# Shaping an antibody Fv against valyl-tRNA synthetase

Our target was this sequence from an alphaproteobacterial valyl-tRNA synthetase: MDVTPLIPEGRQVVESYGGSRFRVTGTIYESSILVFPDRTLAWPVTTFEQIDAESLAAFHAEGMPPVDILLIGCGRQMRFIPADLRAALRAHGIVIDAMDTGAACRTYNVLMSEDRRVAAALIAVE

Our starting Fv was: VH: QVQLQESGPGLVKPSQTLSLTCSFSGFSIDDLDFHVGWIRQPSGKGLEWLAHIDWDDDKDYNPSLKSRLTISKDTSKNQVSLKITSVTAADTAVYFCARDHQMSRSFTSWGQGTLVTVSS VL: DIQMTQSTSSLSASVGDRVTITCRASQSVSLFLNWYQQKPGKAVKLLIYWASRLQSGVPSRFSGSGSGTDYTLTISSLQQEDFATYFCQQVDKYPLTFGQGTKLEIK

Folding the sequences together gives this model.
Amino acid sequence: MDVTPLIPEGRQVVESYGGSRFRVTGTIYESSILVFPDRTLAWPVTTFEQIDAESLAAFHAEGMPPVDILLIGCGRQMRFIPADLRAALRAHGIVIDAMDTGAACRTYNVLMSEDRRVAAALIAVE
Amino acid sequence: QVQLQESGPGLVKPSQTLSLTCSFSGFSIDDLDFHVGWIRQPSGKGLEWLAHIDWDDDKDYNPSLKSRLTISKDTSKNQVSLKITSVTAADTAVYFCARDHQMSRSFTSWGQGTLVTVSS
Amino acid sequence: DIQMTQSTSSLSASVGDRVTITCRASQSVSLFLNWYQQKPGKAVKLLIYWASRLQSGVPSRFSGSGSGTDYTLTISSLQQEDFATYFCQQVDKYPLTFGQGTKLEIK
């Protein structure tokens, strides 16, 4: 039997990034995005400095999928997440892991393929 | 069906510039997931990654060779080129182009390779 | 740079044997590890990506495992056509680097 990795139907998969765009499961987004297992949302954040607890509130909002791990794609380079922001998300059971946007896209796909409760907040890069 | 084919000079004299071309079908330079890389293999030795280029003209080079390498693409010809300046006998190898993927960073389709010999 | 080490450069086995090829990274590559097969006169073939994911069209007798720094490629029942050189490659950080290769010889 040929056993290949399967990403379940309906799961979001980041297919490409660059040029201030993302392709997620066949849909083009021309902005930063929030990626959940079952949906992707446009994100009005364009720079790392605009990230705050309010801009990430969707990850613990009522009606959204539960999230254990939140990947932050910081743009072209990894940035340090402030301690108060880490604590705010930790209070909702969410562990933040920050990296450059490309690394976040790839890590999201790997963790999603392992059926982890992962989501991503991705700043678009050129 | 994805296919790649390398084209090169076969023989190059020391100190000259080596020019290689990768022609391909089954995918396009304009695709948002377009990535093509170059890998070489000296006779009886391992594989060495040289460079890649993506649809957005973003480029990465092996730092050990960066000062001598230039990768470029020609959208009208659906081709990628690699140049290596100031060649020596150490640049004698089989040169491969291969389709890369931005997300998996795996070389899923390779050309057959073209032998380049640097000799007087 | 992340160095990839395949400590065995050559090994011999018989058709039907279980074969394991190992690969060690100089630092964790977090499952961003691929395996390739190279036969003389043929295009290089991707076998495994993300440490354990079987590429489409690759026979199920091939499998990959490992994490962190230590990875393995296993052929569960060696076939005549599996005579080849096998390379691992890390794809976590640039420059992308390959192991030195393990040549599998059929007795």
């Amino acid at each position: 039997m040929d056993v290949t990795p399967l990403i379940p139907e309906g799961r979001q998969v980041v297919e490409s990034y660059g040029g201030s765009r993302f392709r997620v499961t066949g849909t083009i987004y021309e902005s930063s995005i929030l990626v959940f297992p079952d949906r992707t949302l446009a994100w009005p954040v364009t720079t790392f400095e605009q990230i705050d607890a309010e801009s990430l509130a969707a990850f613990h909002a009522e009606g959204m999928p539960p999230v254990d791990i939140l990947l932050i794609g910081c743009g072209r380079q990894m940035r340090f997440i402030p301690a108060d922001l880490r604590a705010a998300l930790r209070a909702h059971g969410i562990v933040i892991d920050a990296m450059d946007t490309g690394a976040a896209c790839r890590t999201y796909n790997v963790l999603m393929s392992e059926d982890r409760r992962v989501a991503a907040a991705l700043i678009a890069v050129e | 069906q994805v296919q790649l084919q390398e084209s090169g000079p076969g023989l190059v004299k020391p100190s000259q510039t080596l020019s290689l071309t990768c022609s391909f079908s089954g995918f396009s330079i304009d695709d948002l997931d377009f990535h093509v890389g170059w890998i070489r293999q000296p006779s009886g030795k391992g594989l060495e990654w040289l460079a890649h280029i993506d649809w957005d003209d973003d480029k990465d080079y092996n730092p050990s060779l960066k000062s001598r390498l230039t990768i470029s693409k020609d959208t009208s010809k659906n081709q990628v080129s690699l140049k290596i300046t100031s060649v020596t006998a150490a640049d004698t190898a089989v040169y491969f182009c291969a389709r890369d993927h931005q997300m998996s960073r795996s070389f899923t389709s390779w050309g057959q390779g073209t032998l380049v010999t640097v000799s007087s | 740079d992340i160095q990839m080490t395949q400590s065995t450069s050559s090994l011999s086995a018989s058709v039907g044997d279980r074969v394991t090829i190992t690969c060690r990274a100089s630092q964790s590559v977090s499952l961003f590890l691929n395996w390739y097969q190279q036969k003389p006169g043929k295009a290089v073939k991707l076998l495994i990506y993300w440490a354990s994911r079987l590429q489409s069209g690759v026979p199920s007798r091939f499998s990959g495992s490992g994490s962190g720094t230590d990875y393995t490629l296993t052929i569960s029942s060696l076939q005549q056509e599996d005579f080849a050189t096998y390379f691992c490659q890390q794809v976590d950080k640039y420059p992308l680097t390959f192991g030195q290769g393990t040549k599998l010889e059929i007795k």

The site joined a stretch of strands and loops, from target Val14 to Arg23, to a helical face running from Cys105 to Glu114. VH covered the strands, VL lay against the helix, and CDR-H3 reached both.

Binder residues carry a VH or VL label and are numbered sequentially along each chain; unlabelled residues are the target's. All structures and binding outcomes here were computed, not measured.

## 1. VH Leu32Met and Asp56Thr

We began with VH Leu32Met in CDR-H1 and VH Asp56Thr in CDR-H2, and the modelled interaction got stronger. Both original residues had only grazed the target. The methionine now settled against Ser16, Arg21, Phe22 and Arg23, perhaps helped by its flexible, unbranched chain, while the threonine rested on Gly18. Either could have supplied the gain, and both were kept.

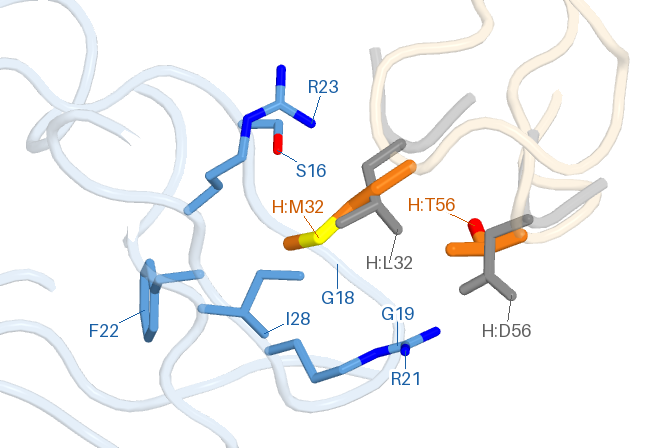
VH Leu32Met and VH Asp56Thr with target Ser16, Gly18 and Arg21 to Arg23, showing old side chains in gray, new ones in orange and target residues in blue. The close-ups each come from a single predicted structure, whose polar contacts are dashed; the discussion ignores those that don't recur across predictions.

## 2. VL Phe32Val

VL Phe32Val, in CDR-L1, was expected to reduce affinity relative to the best design so far. The ring had lain against Arg106 and Val110 on the target helix, whereas valine found no lasting contact. Probably it was too short, and nothing made up the loss. Phenylalanine stayed.

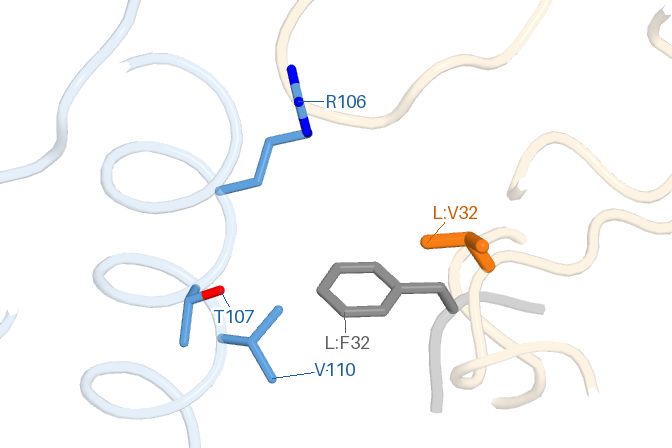
VL Phe32Val beside target Arg106, Thr107 and Val110.

## 3. VH Trp55Lys and VL Arg53Gln

With VH Trp55Lys in CDR-H2 and VL Arg53Gln in CDR-L2, the modelled interaction got weaker. The tryptophan had covered Gly18 and Arg21; lysine instead brought a positive charge near that arginine. The glutamine touched Leu6 but gave up a hydrogen bond to the Ser113 backbone. Repulsion, the missing bond or both may have mattered, and neither substitution was kept.

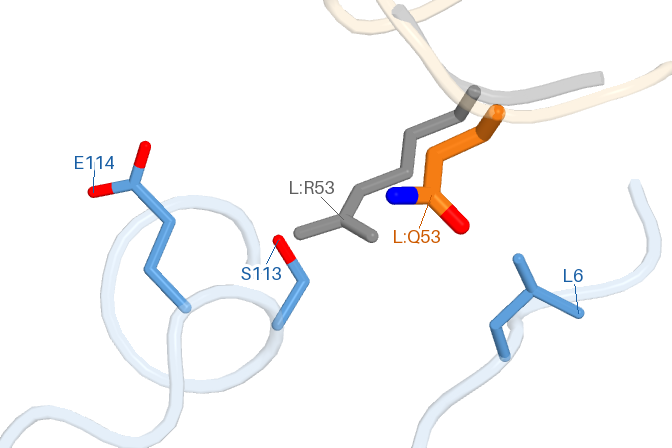
VL Arg53Gln with target Leu6, Ser113 and Glu114.

## 4. VH Met32Phe and Met103Tyr

Next came VH Met32Phe and, in CDR-H3, VH Met103Tyr, a pair expected to reduce affinity sharply. VH Met103 had nestled among Val14, Glu15, Tyr17 and Cys105, where strand met helix. The variant could not be placed reliably on the target, so we can only suspect that rigid rings fitted poorly at one or both positions. Both methionines remained.

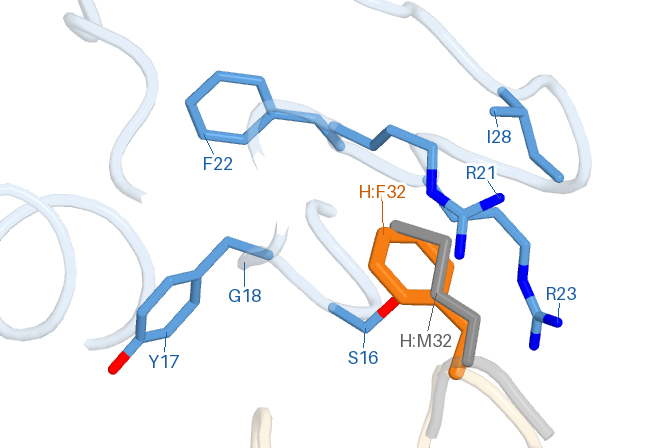
VH Met32Phe with target Ser16, Tyr17, Arg21, Phe22 and Arg23.

## 5. VL Trp50Gln

VL Trp50Gln, in CDR-L2, left predicted affinity about the same. Tryptophan had spanned Asn109, Val110 and Ser113, and glutamine retained only Val110. Meanwhile, VH Gln102 gained a backbone hydrogen bond to Arg106, which may have offset the smaller footprint. We carried on with tryptophan.

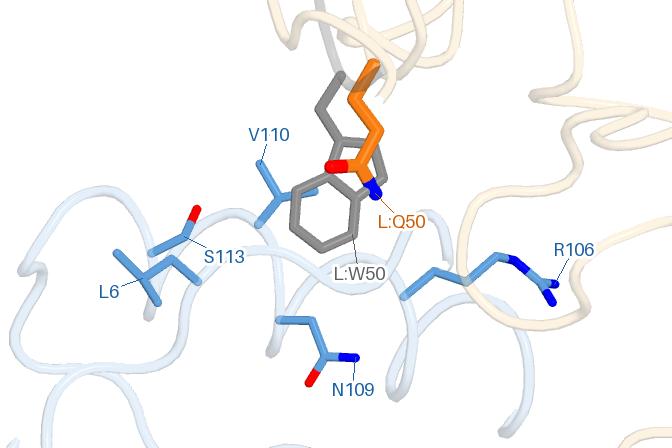
VL Trp50Gln facing target Asn109, Val110 and Ser113.

## 6. VH Trp55Phe

VH Trp55Phe was expected to enhance affinity. The smaller ring stayed on Gly18 but let go of Arg21, and VH Met32 picked up Tyr17. Glycine leaves its backbone accessible to a flat ring, so a compact, uncharged aromatic plausibly suited this spot better than bulky tryptophan or positive lysine. Phenylalanine went forward.

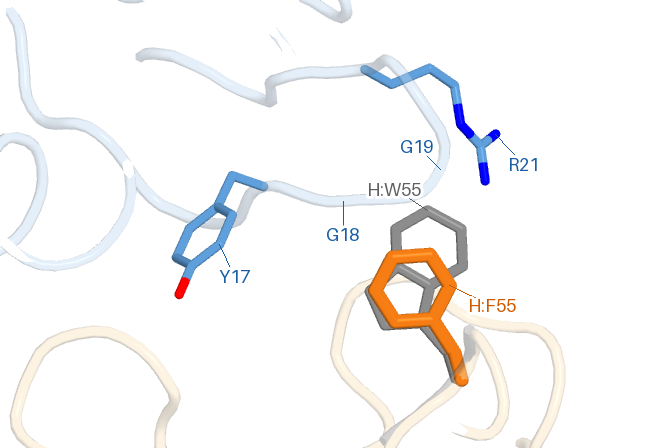
VH Trp55Phe near target Tyr17, Gly18, Gly19 and Arg21.

## 7. VH Thr56Asn and Met103Leu

Combining VH Thr56Asn with VH Met103Leu made little difference to the modelled interaction. Asparagine traded threonine's contact with Gly18 for a hydrogen bond to the Glu126 backbone. Leucine kept methionine's partners and added Arg106, including a backbone hydrogen bond, while the VH Met32 backbone bonded to Ser16. The contacts did not explain why these additions brought no gain. The pair was set aside.

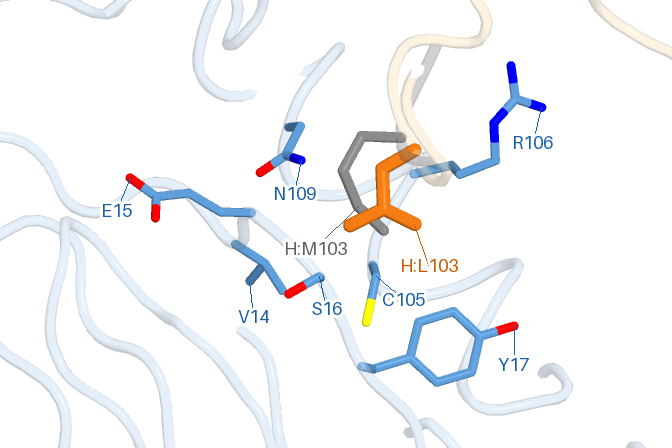
VH Met103Leu among target Val14, Glu15, Tyr17, Cys105 and Arg106.

## 8. VH Thr56Asn, VH Asp100Glu and VL Asp92Phe

VH Thr56Asn returned, now with VH Asp100Glu in CDR-H3 and VL Asp92Phe in CDR-L3, and the modelled interaction grew stronger. Asparagine left Gly18 and merely brushed Gly19 and Glu126. The other two positions had no persistent target contact before or after. However, VH Gln102 gained its backbone hydrogen bond to Arg106, suggesting an indirect effect on loop shape. No single substitution could be credited, and all three were retained.

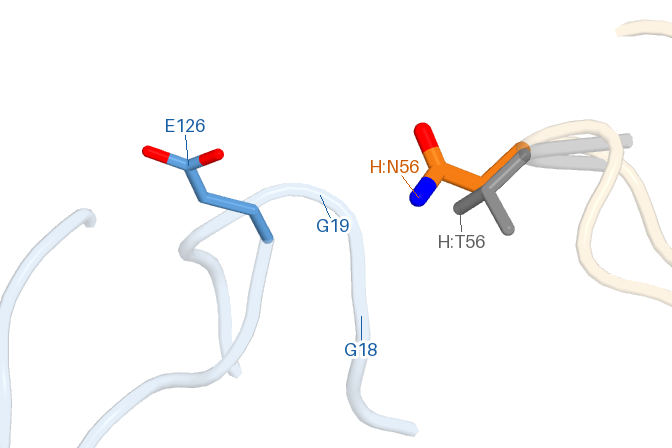
VH Thr56Asn with target Gly18, Gly19 and Glu126.

## 9. VH Met103Leu

On its own, VH Met103Leu was expected to reduce affinity. Leucine again added Arg106 to methionine's contacts, and VL Arg53 leaned onto Ser113, but the backbone hydrogen bond from VH Gln102 to Arg106 disappeared. The branched side chain may have nudged its neighbour out of position, costing more than the extra packing returned. Methionine stayed.

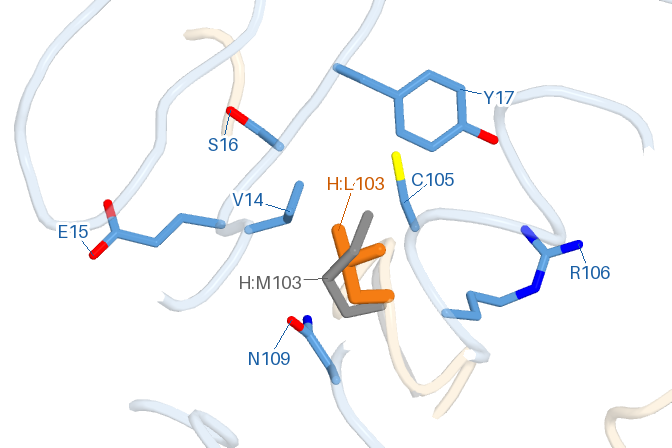
VH Met103Leu with target Val14 to Tyr17, Cys105, Arg106 and Asn109.

## 10. VH Arg105Lys, VL Phe32Ser and VL Ser56Gly

This variant joined VH Arg105Lys in CDR-H3, VL Phe32Ser, and VL Ser56Gly in CDR-L2; the modelled interaction weakened. Lysine kept a positive charge near Arg106 without arginine's packing against it. Serine lost the ring's hold on Arg106 and Val110, and glycine, at a position previously without steady contact, only skimmed Thr4. VL Trp50 also lost Asn109, and VL Arg53 its bond to the Ser113 backbone. The grip on the helix seemed to loosen broadly, and none of the three was kept.

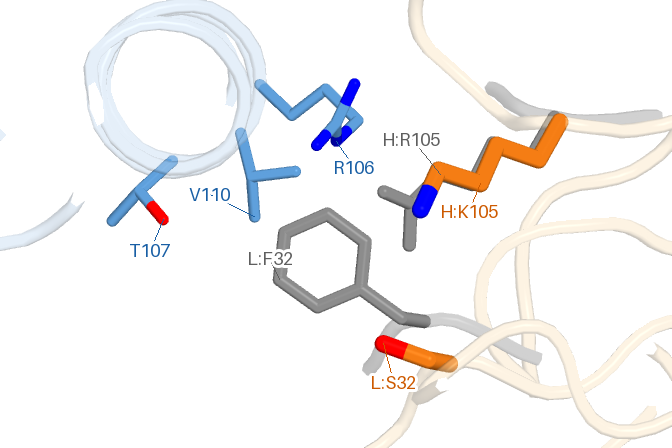
VH Arg105Lys and VL Phe32Ser around target Arg106, Thr107 and Val110.

## 11. VH Met103Leu and VL Phe32Met

Together, VH Met103Leu and VL Phe32Met were expected to reduce affinity. Notice that both touched more of the target: leucine added Ser16 and Arg106, and methionine added Thr107. VH Asp31 also gained a salt bridge with Arg23, and VL Leu31 reached Glu114. Yet hydrogen bonds from the VH Gln102 backbone to Arg106 and from VL Arg53 to Ser113 were lost. Since leucine alone had already been unfavorable, the methionine's role remained unclear. Both were dropped.

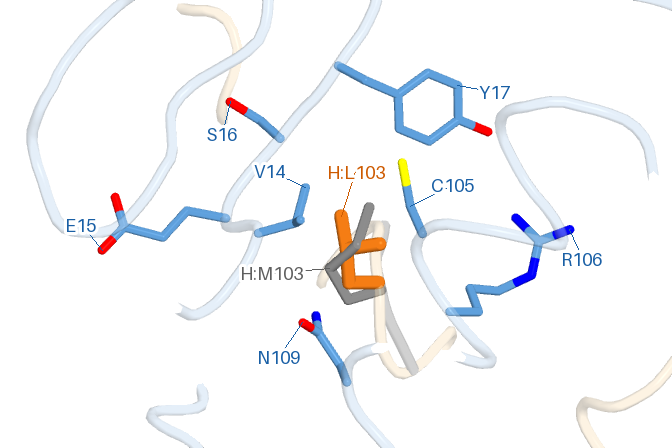
VH Met103Leu beside target Val14, Ser16, Tyr17, Cys105 and Arg106.

## 12. VH His101Asn and VL Arg53Lys

VH His101Asn in CDR-H3, paired with VL Arg53Lys, was expected to enhance affinity. Asparagine gave up histidine's contact with Val3, which VL Tyr49 also released. Lysine kept the hydrogen bond to the Ser113 backbone, though not arginine's additional bond to that serine. The gains lay elsewhere: VH Asp31 formed a salt bridge with Arg23, VL Leu31 met Glu114, and VL Trp50 met Ser113. The Fv may have seated itself better overall, and this became the best design so far.

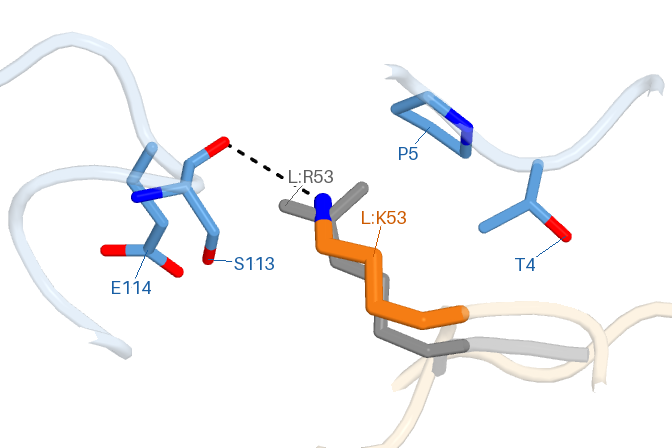
VL Arg53Lys with target Thr4, Pro5, Ser113 and Glu114.

## 13. VL Phe32Pro

After VL Phe32Pro, predicted affinity was essentially unchanged. Proline held Val110 but not Arg106. VL Leu31 shifted onto Arg106 from Val110 and Glu114, and VL Lys53 lost its bond to the Ser113 backbone. Proline and its neighbour thus seemed to share the ring's job, a rescue not seen with valine or serine. Phenylalanine was retained.

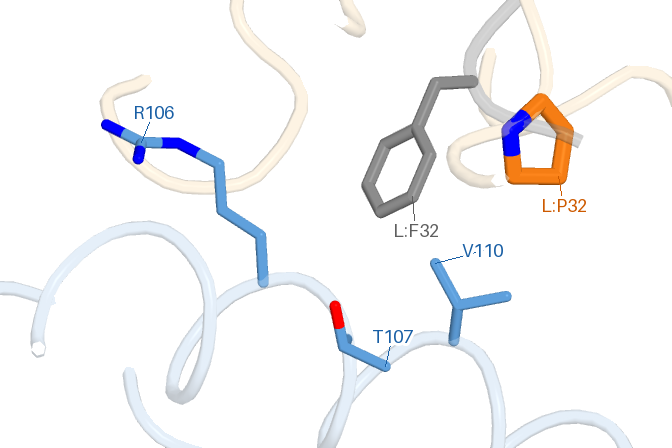
VL Phe32Pro beside target Arg106, Thr107 and Val110.

## 14. VH Met103Tyr, VH Arg105Tyr and VL Trp50His

With VH Met103Tyr, VH Arg105Tyr and VL Trp50His, the modelled interaction became much weaker. The original residues had engaged, respectively, the strand–helix junction, Arg106, and the helix around Val110. No dependable arrangement emerged for their replacements, which were discarded. Both severe setbacks shared VH Tyr103, hinting at crowding in the junction, although that substitution was never tested alone.

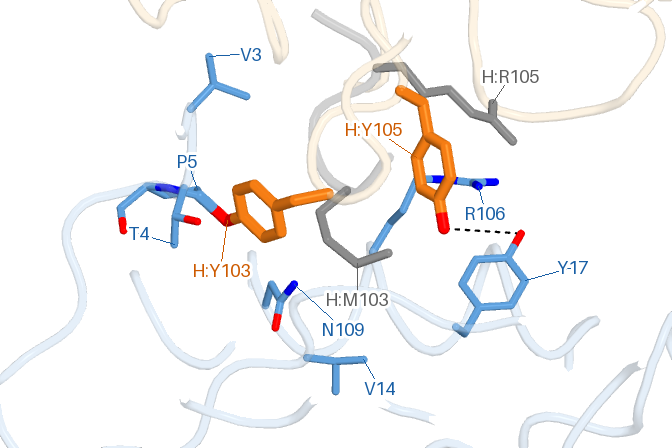
VH Met103Tyr and VH Arg105Tyr with target Val14, Tyr17, Arg106 and Asn109.

## 15. VH Met103Leu and Ser104Thr

VH Met103Leu with the adjacent VH Ser104Thr left the modelled interaction about as strong as before. Leucine added Arg106, and threonine grazed Pro5 where serine had made no stable contact. VH Arg99 formed a salt bridge with Asp2, while VL Tyr49 touched Pro5 and bonded to the Leu6 backbone. These additions may have compensated for leucine, but the pair was not adopted.

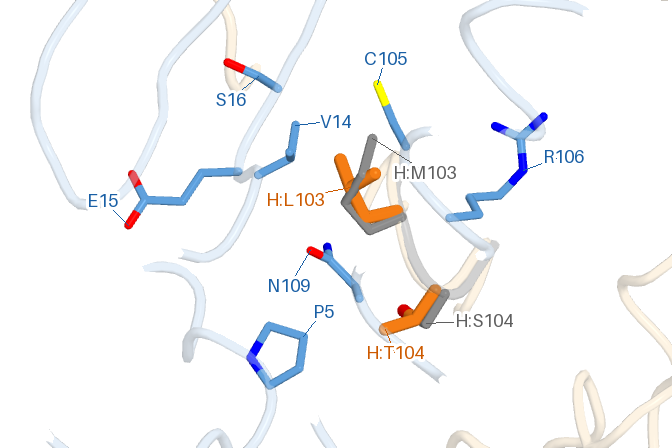
VH Met103Leu and VH Ser104Thr with target Pro5, Val14, Glu15, Cys105 and Arg106.

## What this target wants from a binder

The best design overall was variant 12, expected to bind far more strongly than the start: VH: QVQLQESGPGLVKPSQTLSLTCSFSGFSIDDMDFHVGWIRQPSGKGLEWLAHIDFNDDKDYNPSLKSRLTISKDTSKNQVSLKITSVTAADTAVYFCARENQMSRSFTSWGQGTLVTVSS VL: DIQMTQSTSSLSASVGDRVTITCRASQSVSLFLNWYQQKPGKAVKLLIYWASKLQSGVPSRFSGSGSGTDYTLTISSLQQEDFATYFCQQVFKYPLTFGQGTKLEIK

It carried VH Leu32Met, Trp55Phe, Asp56Asn, Asp100Glu and His101Asn, together with VL Arg53Lys and Asp92Phe, and its interface was predicted with confidence.

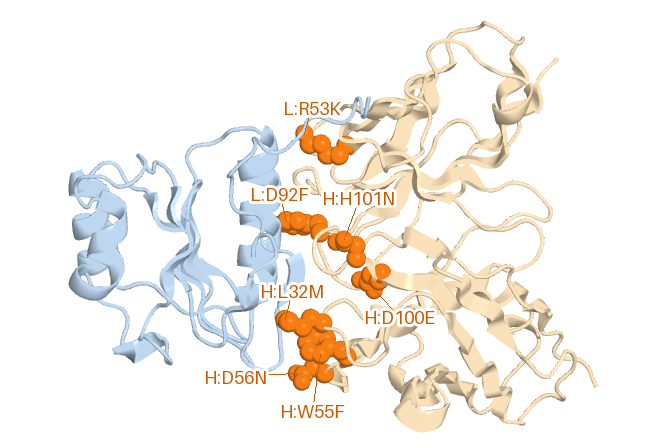
The final complex, with the target pale blue, the binder pale orange and side chains that differ from the start as orange spheres.

So what should we take away? At the centre, the predictions favored flexible VH Met103 between strand and helix, with VH Gln102 hydrogen bonded to Tyr17 and Arg106. On the strand side, they favored pliable VH Met32, compact aromatic VH Phe55 over Gly18, and acidic VH Asp31 and Asp33 at Arg23. Polar VH Asn56 and acidic VH Asp58 engaged target Glu126 and Arg76, respectively.

Along the helix, the predictions favored hydrophobic cover around Val110, supplied by VL Leu31, Phe32 and Trp50, though VL Pro32 and VL Gln50 were each tolerated. VH Arg105 lay against Arg106 despite their like charges, and VL Lys53 donated a hydrogen bond to the Ser113 backbone.

The predictions argued against leaving that helical patch uncovered, as with VL Val32, and against VH Leu103, which was neutral at best. On evidence from combined substitutions only, they also discouraged a positive charge at VH position 55 and tyrosine at VH position 103.